Designing an antibody Fv against a Clostridium PAS fold protein

The starting design is an antibody Fv that sits across a helix, neighboring loops and an aromatic strand surface of its target, a PAS fold protein from Clostridium. All structures and binding outcomes here come from computation, and none has been measured.

Target sequence: MSNITALRGIKELPFIVANDDVIVEVSQQFLDMTEFTVEDFKNKNIVELFRVLRVGPGVSYENIDDTTDYFLFTKSFEVKFVNIKVTGDIQEKVYVF

Starting design: VH: QVQLQESGAEVMKPGASVKISCKATGYTFTKYFIEWVKQRPGHGLEWIGEIDPKYGLIYYNEKFKGKATFTADTSSNTAYMQLSSLTSEDSAVYYCARDGNVFDYWGQGTTLTVSS VL: DIELTQSPATLSVTPGDSVSLSCRASQSVEIDYHWYQQKSHESPRLLIKYVSERQSGIPSRFSGSGSGTDFTLSINSVETEDFGMYFCQQLGYELFTFGGGTKLEIK

Co-folded model of the target and the binder:
Amino acid sequence: MSNITALRGIKELPFIVANDDVIVEVSQQFLDMTEFTVEDFKNKNIVELFRVLRVGPGVSYENIDDTTDYFLFTKSFEVKFVNIKVTGDIQEKVYVF
Amino acid sequence: QVQLQESGAEVMKPGASVKISCKATGYTFTKYFIEWVKQRPGHGLEWIGEIDPKYGLIYYNEKFKGKATFTADTSSNTAYMQLSSLTSEDSAVYYCARDGNVFDYWGQGTTLTVSS
Amino acid sequence: DIELTQSPATLSVTPGDSVSLSCRASQSVEIDYHWYQQKSHESPRLLIKYVSERQSGIPSRFSGSGSGTDFTLSINSVETEDFGMYFCQQLGYELFTFGGGTKLEIK
């Protein structure tokens, strides 16, 4: 079973899905965690998402290390620490926060 | 060794346009935004805007919309800023900087003098 | 408007003195505040990121602190190479803003 397919069935996770680096799906849990709206992310490039959330350390969204504690800033500028897992390929890539 | 090399000083007449280059070496050009910053004597540093070289995504400080235009050439690892309709207020040193979540490496600066 | 106010505008000190430079923000972006040094005729250099994290290669006499909208750069025992301009910076998702700067000069 594809990790992408399993993650699409799990409504409890903060995730996003990108096709060719364009965001096509944003989970409600991700919107709740970040305090942004679907309009802020859907149909935007993944680079814009990482920029808006100021994801760190580093800016290498292409080489996410699932052992690294990343941080991001919510719309109210709260810091959240996350472990980002990336599965799939460029045609359909899933980022779980 | 990360390096940003800007083009040389320019002396321009009012109303002209100028294009400043910023050549990146020592890192993967497409993985970092390039930032542009203006510095006039006595005015400190002003953020002009930024470009993502991979996708050409561009964000301008509203103050500089219509004044500055960004491009990037991934085949030469070079970012460009064009300044149009030059006035004496455009006389400044212009920096490019790499954005690794902070402006961690800066170019040497390009001095622009606009004189009538 | 988002503003960063740095004070004082000028600090005159003798090498060996310890100093504190203030940066006050009109809006908080939590920890997305950074400090740069600019010596005469040079480009800016990143000193401190995220309020208190020293950039690699920066001497330990430089430290940052603060919270909310009030931030401080401290230089413990100023050395002759430390004279120059210091800028604070606020990042975020909309507008990147620099403070007006503090000039550190020899007394």

Binder residues carry H: or L: for the heavy or light chain, target residues have no prefix, and numbering is sequential along each chain. The heavy chain covers the helix around Val47, Glu48 and Arg51, with H:Glu50 forming a salt bridge to Arg51. The light chain lies over Phe71, Phe73, Phe77 and Val79 on the strands. Between them, loop residue Arg54 meets H:Asn101, L:Asp32 and L:Leu91. Each round is compared with the parent sequence, the best design up to that point.

Round 1 combines H:Asn101Asp with L:Gly92Leu, and predicted binding is much weaker. H:Asn101, in CDR-H3, hydrogen-bonds to Arg54 and the Val55 backbone, while L:Gly92, in CDR-L3, only grazes Arg54. The variant has no reliable pose, so the added charge and added bulk cannot be judged separately.

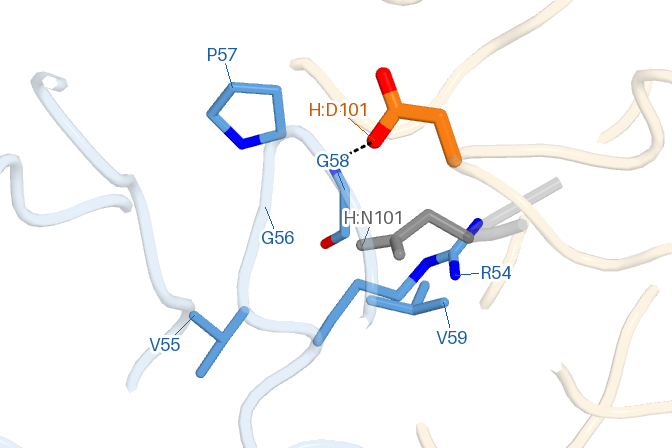
H:Asn101Asp beside the target loop from Arg54 to Val59, with the old side chain gray, the new one orange and target residues blue. The close-ups each come from a single predicted structure, whose polar contacts are dashed; the description keeps to bonds found in a majority of the models.

Round 2 tries H:Tyr55Lys and L:Tyr93Arg, and computed binding goes down. H:Tyr55, in CDR-H2, hydrogen-bonds to Asp21 and lies against Asn45 and Val47; lysine keeps only Asn45. In CDR-L3, arginine finds hydrogen bonds to the backbone of Val52, Phe73 and Thr74, but gives up tyrosine's Lys75 contact and backbone bond to Arg51. The new bonds apparently do not repay the combined losses.

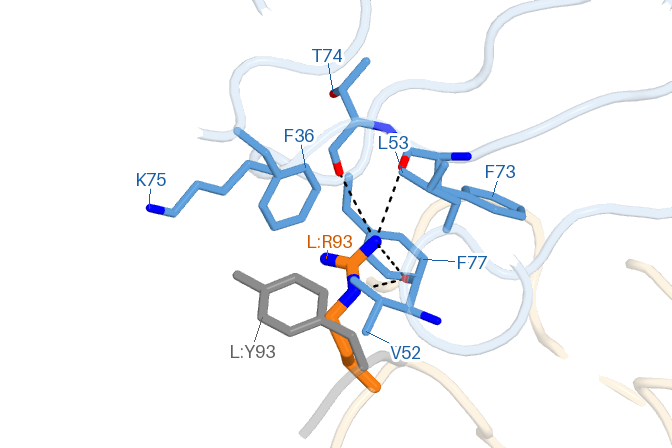
L:Tyr93Arg among Phe36, Val52, Phe73, Thr74, Lys75 and Phe77.

With H:Glu50Asp and L:Ile31Glu in round 3, the Fv is predicted to bind far more weakly. No dependable complex emerges. The shorter aspartate may struggle to reach Arg51 from CDR-H2, and glutamate puts a charge where isoleucine in CDR-L1 rests on Phe73. Either could be costly.

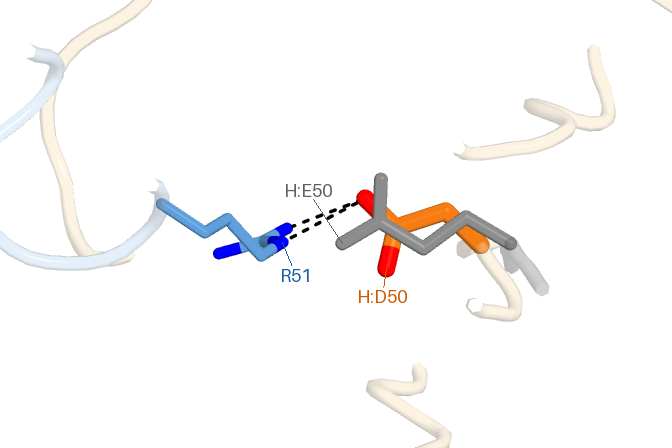
H:Glu50Asp next to Arg51.

Round 4 tests L:Gly92Leu alone, and computed binding falls sharply. Glycine's light touch on Arg54 gives way to an uncertain pose. Leucine may crowd this spot or alter the loop's shape. Since it does this much unaided, round 1 says little about H:Asn101Asp.

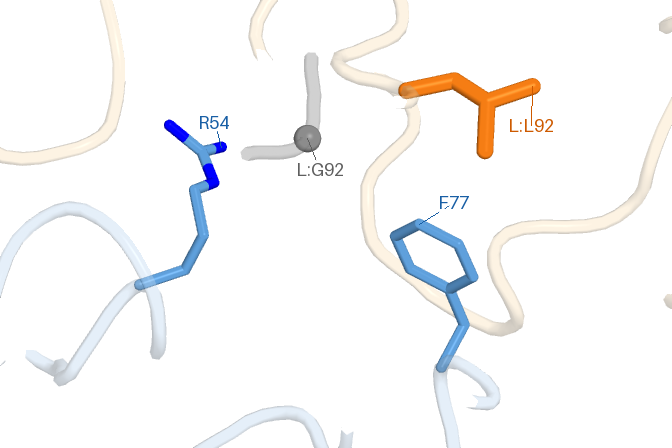
L:Gly92Leu near Arg54 and Phe77.

Round 5 pairs H:Leu57Phe with L:Phe96Leu, and predicted binding is again much weaker. H:Leu57 fits against Val47 and Glu48 on the helix, and L:Phe96 brushes Arg51. One side chain grows as the other shrinks, but with the complex poorly defined, the cause stays open.

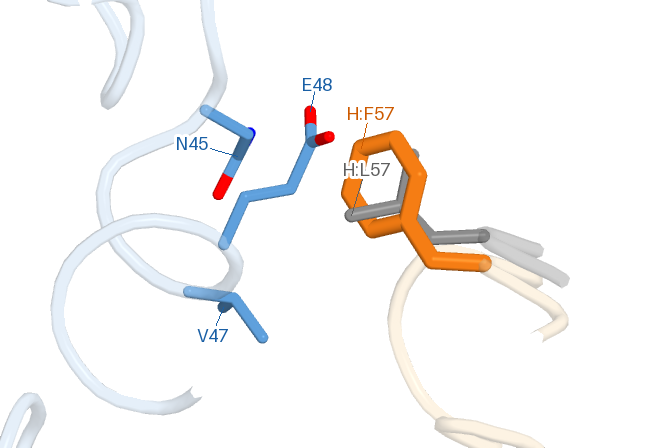
H:Leu57Phe beside Asn45, Val47 and Glu48.

In round 6, H:Tyr55Arg and L:Tyr50Phe send computed binding far down. The substitutions remove the ring that meets Asp21, Asn45 and Val47, and the hydroxyl from the CDR-L2 tyrosine on Phe71. The variant cannot be placed with confidence. Both basic replacements for H:Tyr55 fare poorly, though neither is tested alone.

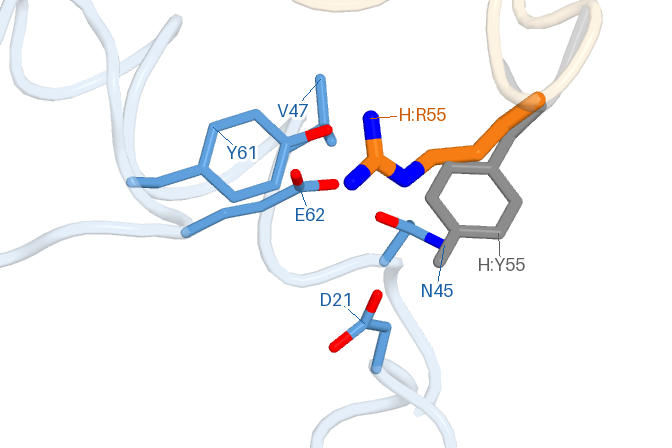
H:Tyr55Arg, laid onto the parent's pose, with Asp21, Asn45, Val47, Tyr61 and Glu62.

Round 7 makes L:Asp32Trp, which is predicted to bind much more weakly. This CDR-L1 aspartate forms a salt bridge with Arg54 while touching Phe73. Tryptophan yields no trustworthy pose, probably because it both removes the charge partner and needs far more room.

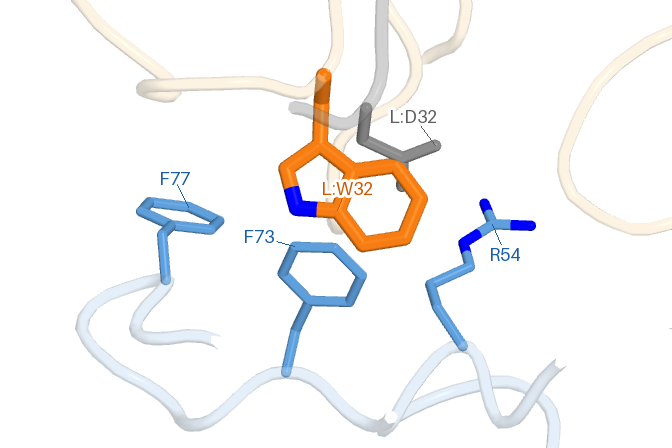
L:Asp32Trp with Arg54, Phe73 and Phe77.

Round 8 makes H:Asp52Tyr, and predicted binding is much stronger. Old and new side chains both contact Val47 from CDR-H2, and the only added contact is elsewhere, between H:Asn101 and Gly58. The likely benefit is chemical: an aromatic ring suits a nonpolar valine better than a carboxylate, which is costly to strip of water. This variant becomes the parent sequence.

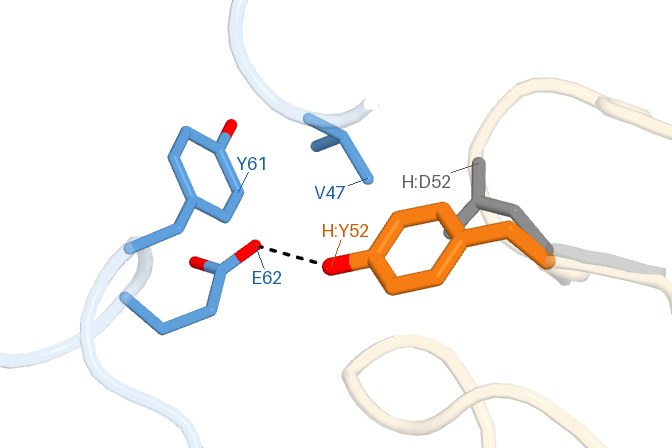
H:Asp52Tyr with Val47, Tyr61 and Glu62.

Round 9 brings H:Asp99Thr and L:Glu94Val, and computed binding drops steeply. H:Asp99 only skims Val59, and threonine makes no lasting contact; L:94 grazes Arg51 with either side chain. Elsewhere, L:Leu91 gains a backbone bond to Arg54 and L:Phe96 settles against Arg51, while H:Asn101 loses a hydrogen bond to Arg54 and L:Tyr93 leaves Lys75. The two acids may support the loops or complement the target's arginines at a distance.

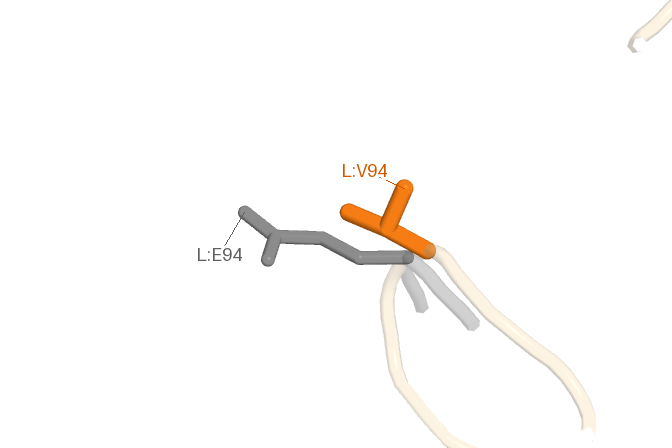
L:Glu94Val, with no target residue near enough to be drawn.

With L:Leu91Met in round 10, predicted binding is essentially unchanged. Methionine lies against Arg54 as leucine does and adds a backbone hydrogen bond to it, but L:Tyr93 slips off Phe36 and Lys75. These changes may cancel, and the parent sequence keeps its leucine.

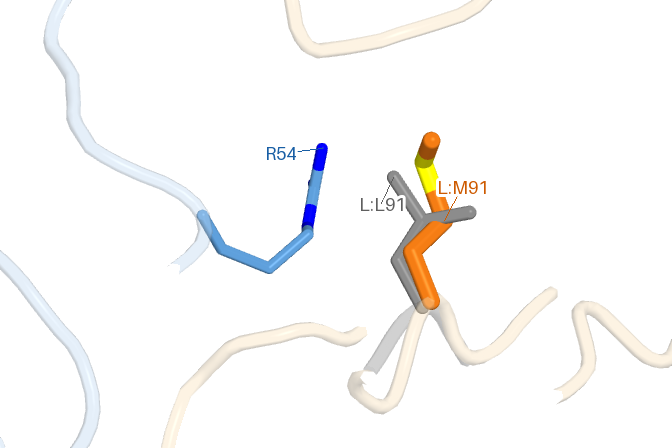
L:Leu91Met against Arg54.

Round 11 combines L:Val29Leu with L:Gly92Leu, and the Fv is predicted to bind more weakly. This time L:Leu92 is accommodated against Arg54, Phe73 and Phe77, and L:Leu91 gains a backbone bond to Arg54. However, L:29 trades its hold on Phe77 for a faint touch on Phe73, L:Glu30 also loses Phe77, L:Tyr93 loses Lys75, and H:Asn101 loses Gly58. Bulk at L:92 can fit, then, but seemingly at its neighbors' expense.

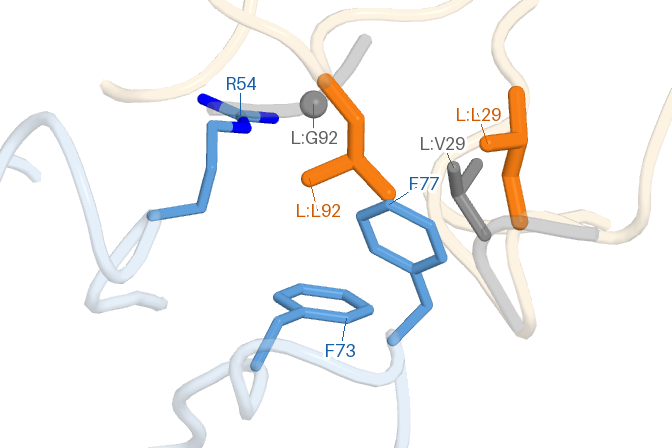
L:Gly92Leu and L:Val29Leu with Arg54, Phe73 and Phe77.

Round 12 tests H:Tyr59Phe, and predicted binding is far weaker. The CDR-H2 ring still rests on Arg51 and touches Glu48, but without its hydroxyl it cannot hydrogen-bond to that glutamate. Contacts from H:Asn101 to Gly58 and L:Glu30 to Phe77 also lapse. The hydroxyl appears to be an important anchor on the helix.

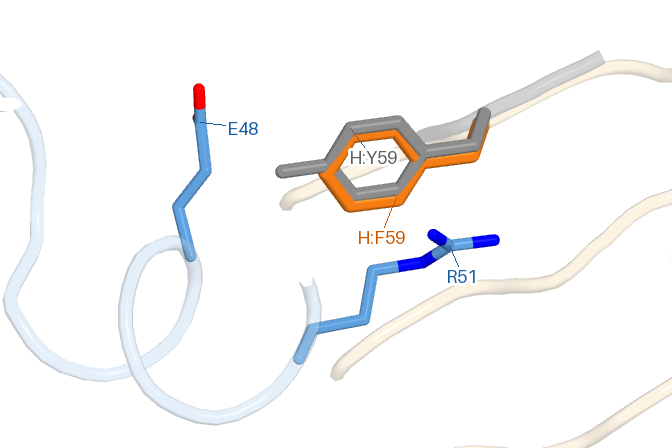
H:Tyr59Phe beside Glu48 and Arg51.

In round 13, H:Leu57Gln and L:Gly92Phe lower computed binding greatly. A polar amide replaces the leucine lying on Asn45, Val47 and Glu48, and a large ring replaces the glycine near Arg54 and Phe77. No convincing pose remains to show which matters more.

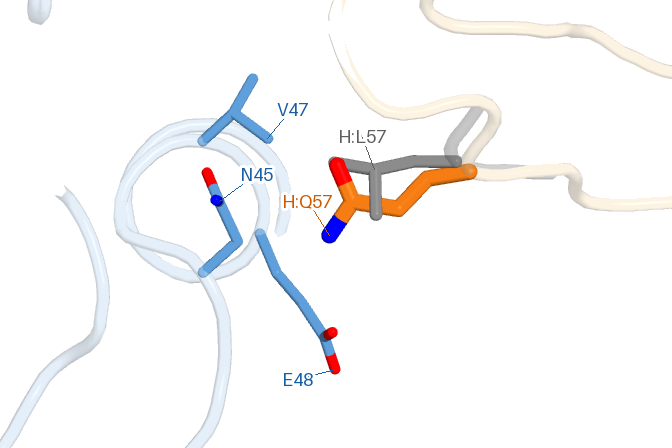
H:Leu57Gln with Asn45, Val47 and Glu48.

Round 14 introduces H:Tyr52Glu and L:Glu30Met, and the variant is predicted to bind much more weakly. Glutamate still touches Val47 but returns an acid to that nonpolar spot. L:Glu30 spans Phe73, Phe77, Glu78 and Val79, whereas methionine keeps only Val79. H:Leu57 also loses Asn45, and H:Asn101 loses a bond to Arg54 as it shifts to bond with the Gly58 backbone. The result agrees with round 8, though either substitution could be responsible.

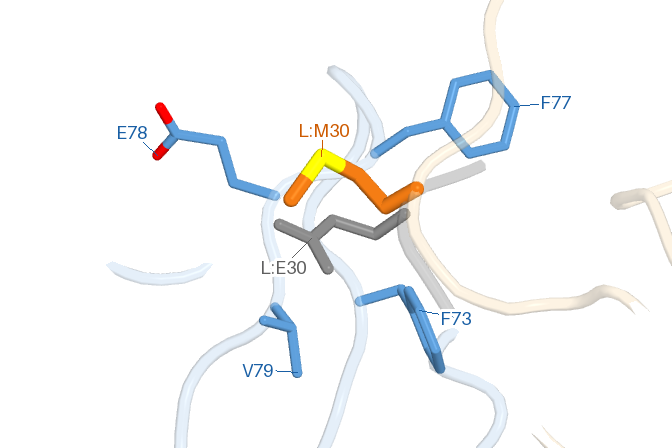
L:Glu30Met with Phe73, Phe77, Glu78 and Val79.

Round 15 makes L:Asp32Glu, and computed binding goes down by a wide margin. The Arg54 salt bridge and Phe73 contact both survive, so the direct contacts do not explain it. The extra methylene may disturb the surroundings: H:Asn101 swaps a bond to Arg54 for one to the Gly58 backbone, L:Glu30 loses Phe77 and L:Tyr93 loses Lys75, although L:Ile31 reaches Phe71.

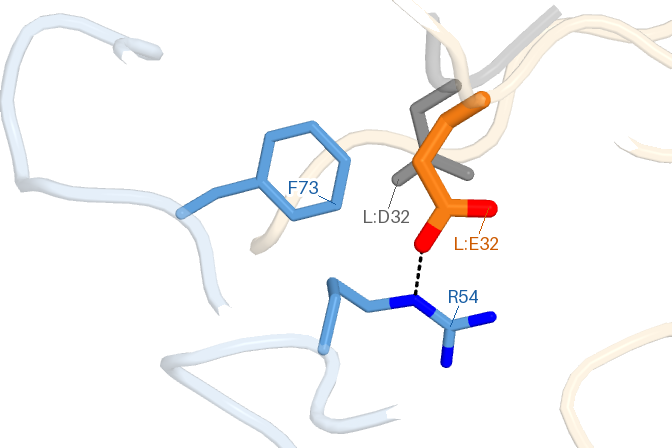
L:Asp32Glu with Arg54 and Phe73.

Round 16 pairs L:Ile31Phe with L:Tyr93His, and predicted binding is stronger. Where isoleucine meets only Phe73, phenylalanine covers Phe71, Phe73 and Val79, a natural match for this hydrophobic surface. Histidine keeps Phe36, Lys75, Phe77 and the backbone bond to Arg51, and it trades packing on Val52 for packing on Phe73 and hydrogen bonds to the Val52 and Thr74 backbone. Unlike arginine in round 2, it thus adds polar bonds while preserving most of tyrosine's footing. L:Phe96 gains Arg51 as H:Tyr59 leaves it, and L:Glu30 loses Phe77. The gain belongs to the pair, and both are carried forward.

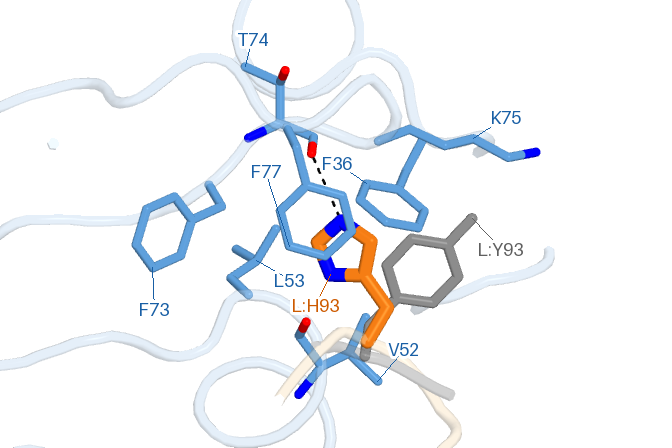
L:Tyr93His among Phe36, Val52, Phe73, Thr74, Lys75 and Phe77.

The best design overall carries H:Asp52Tyr, L:Ile31Phe and L:Tyr93His. It is predicted to bind much more tightly than the starting design, with a confidently modelled interface.

Final design: VH: QVQLQESGAEVMKPGASVKISCKATGYTFTKYFIEWVKQRPGHGLEWIGEIYPKYGLIYYNEKFKGKATFTADTSSNTAYMQLSSLTSEDSAVYYCARDGNVFDYWGQGTTLTVSS VL: DIELTQSPATLSVTPGDSVSLSCRASQSVEFDYHWYQQKSHESPRLLIKYVSERQSGIPSRFSGSGSGTDFTLSINSVETEDFGMYFCQQLGHELFTFGGGTKLEIK

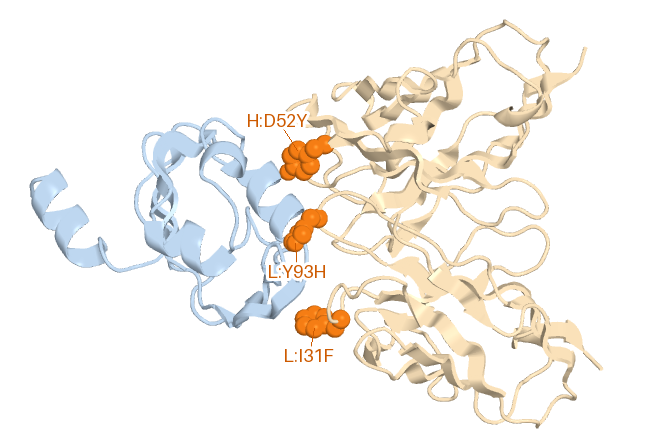
The whole final complex, with the target pale blue, the binder pale orange and the side chains that differ from the start as orange spheres.

On the target's helix, the predictions favor uncharged cover for Val47, with tyrosine at H:52 and the original H:Tyr55 and H:Leu57 alongside. The nearby charges want polar partners: the H:Tyr59 hydroxyl for Glu48 and H:Glu50 for Arg51, with H:Lys31 and H:Lys54 pairing with Glu62 in the adjacent loop. Arg54 is best served by the short acid L:Asp32, with H:Asn101 and either leucine or methionine at L:91. Toward the strands, the predictions favor phenylalanine at L:31 together with histidine at L:93, a ring that can also bond to the target's backbone.

The clearest things to avoid are an acid at H:52, loss of the H:Tyr59 hydroxyl, a larger residue at L:32 even with the same charge, and bulk in place of L:Gly92. Paired substitutions also caution against basic residues at H:55 and against removing the acids at H:99 and L:94, however little those two touch the target.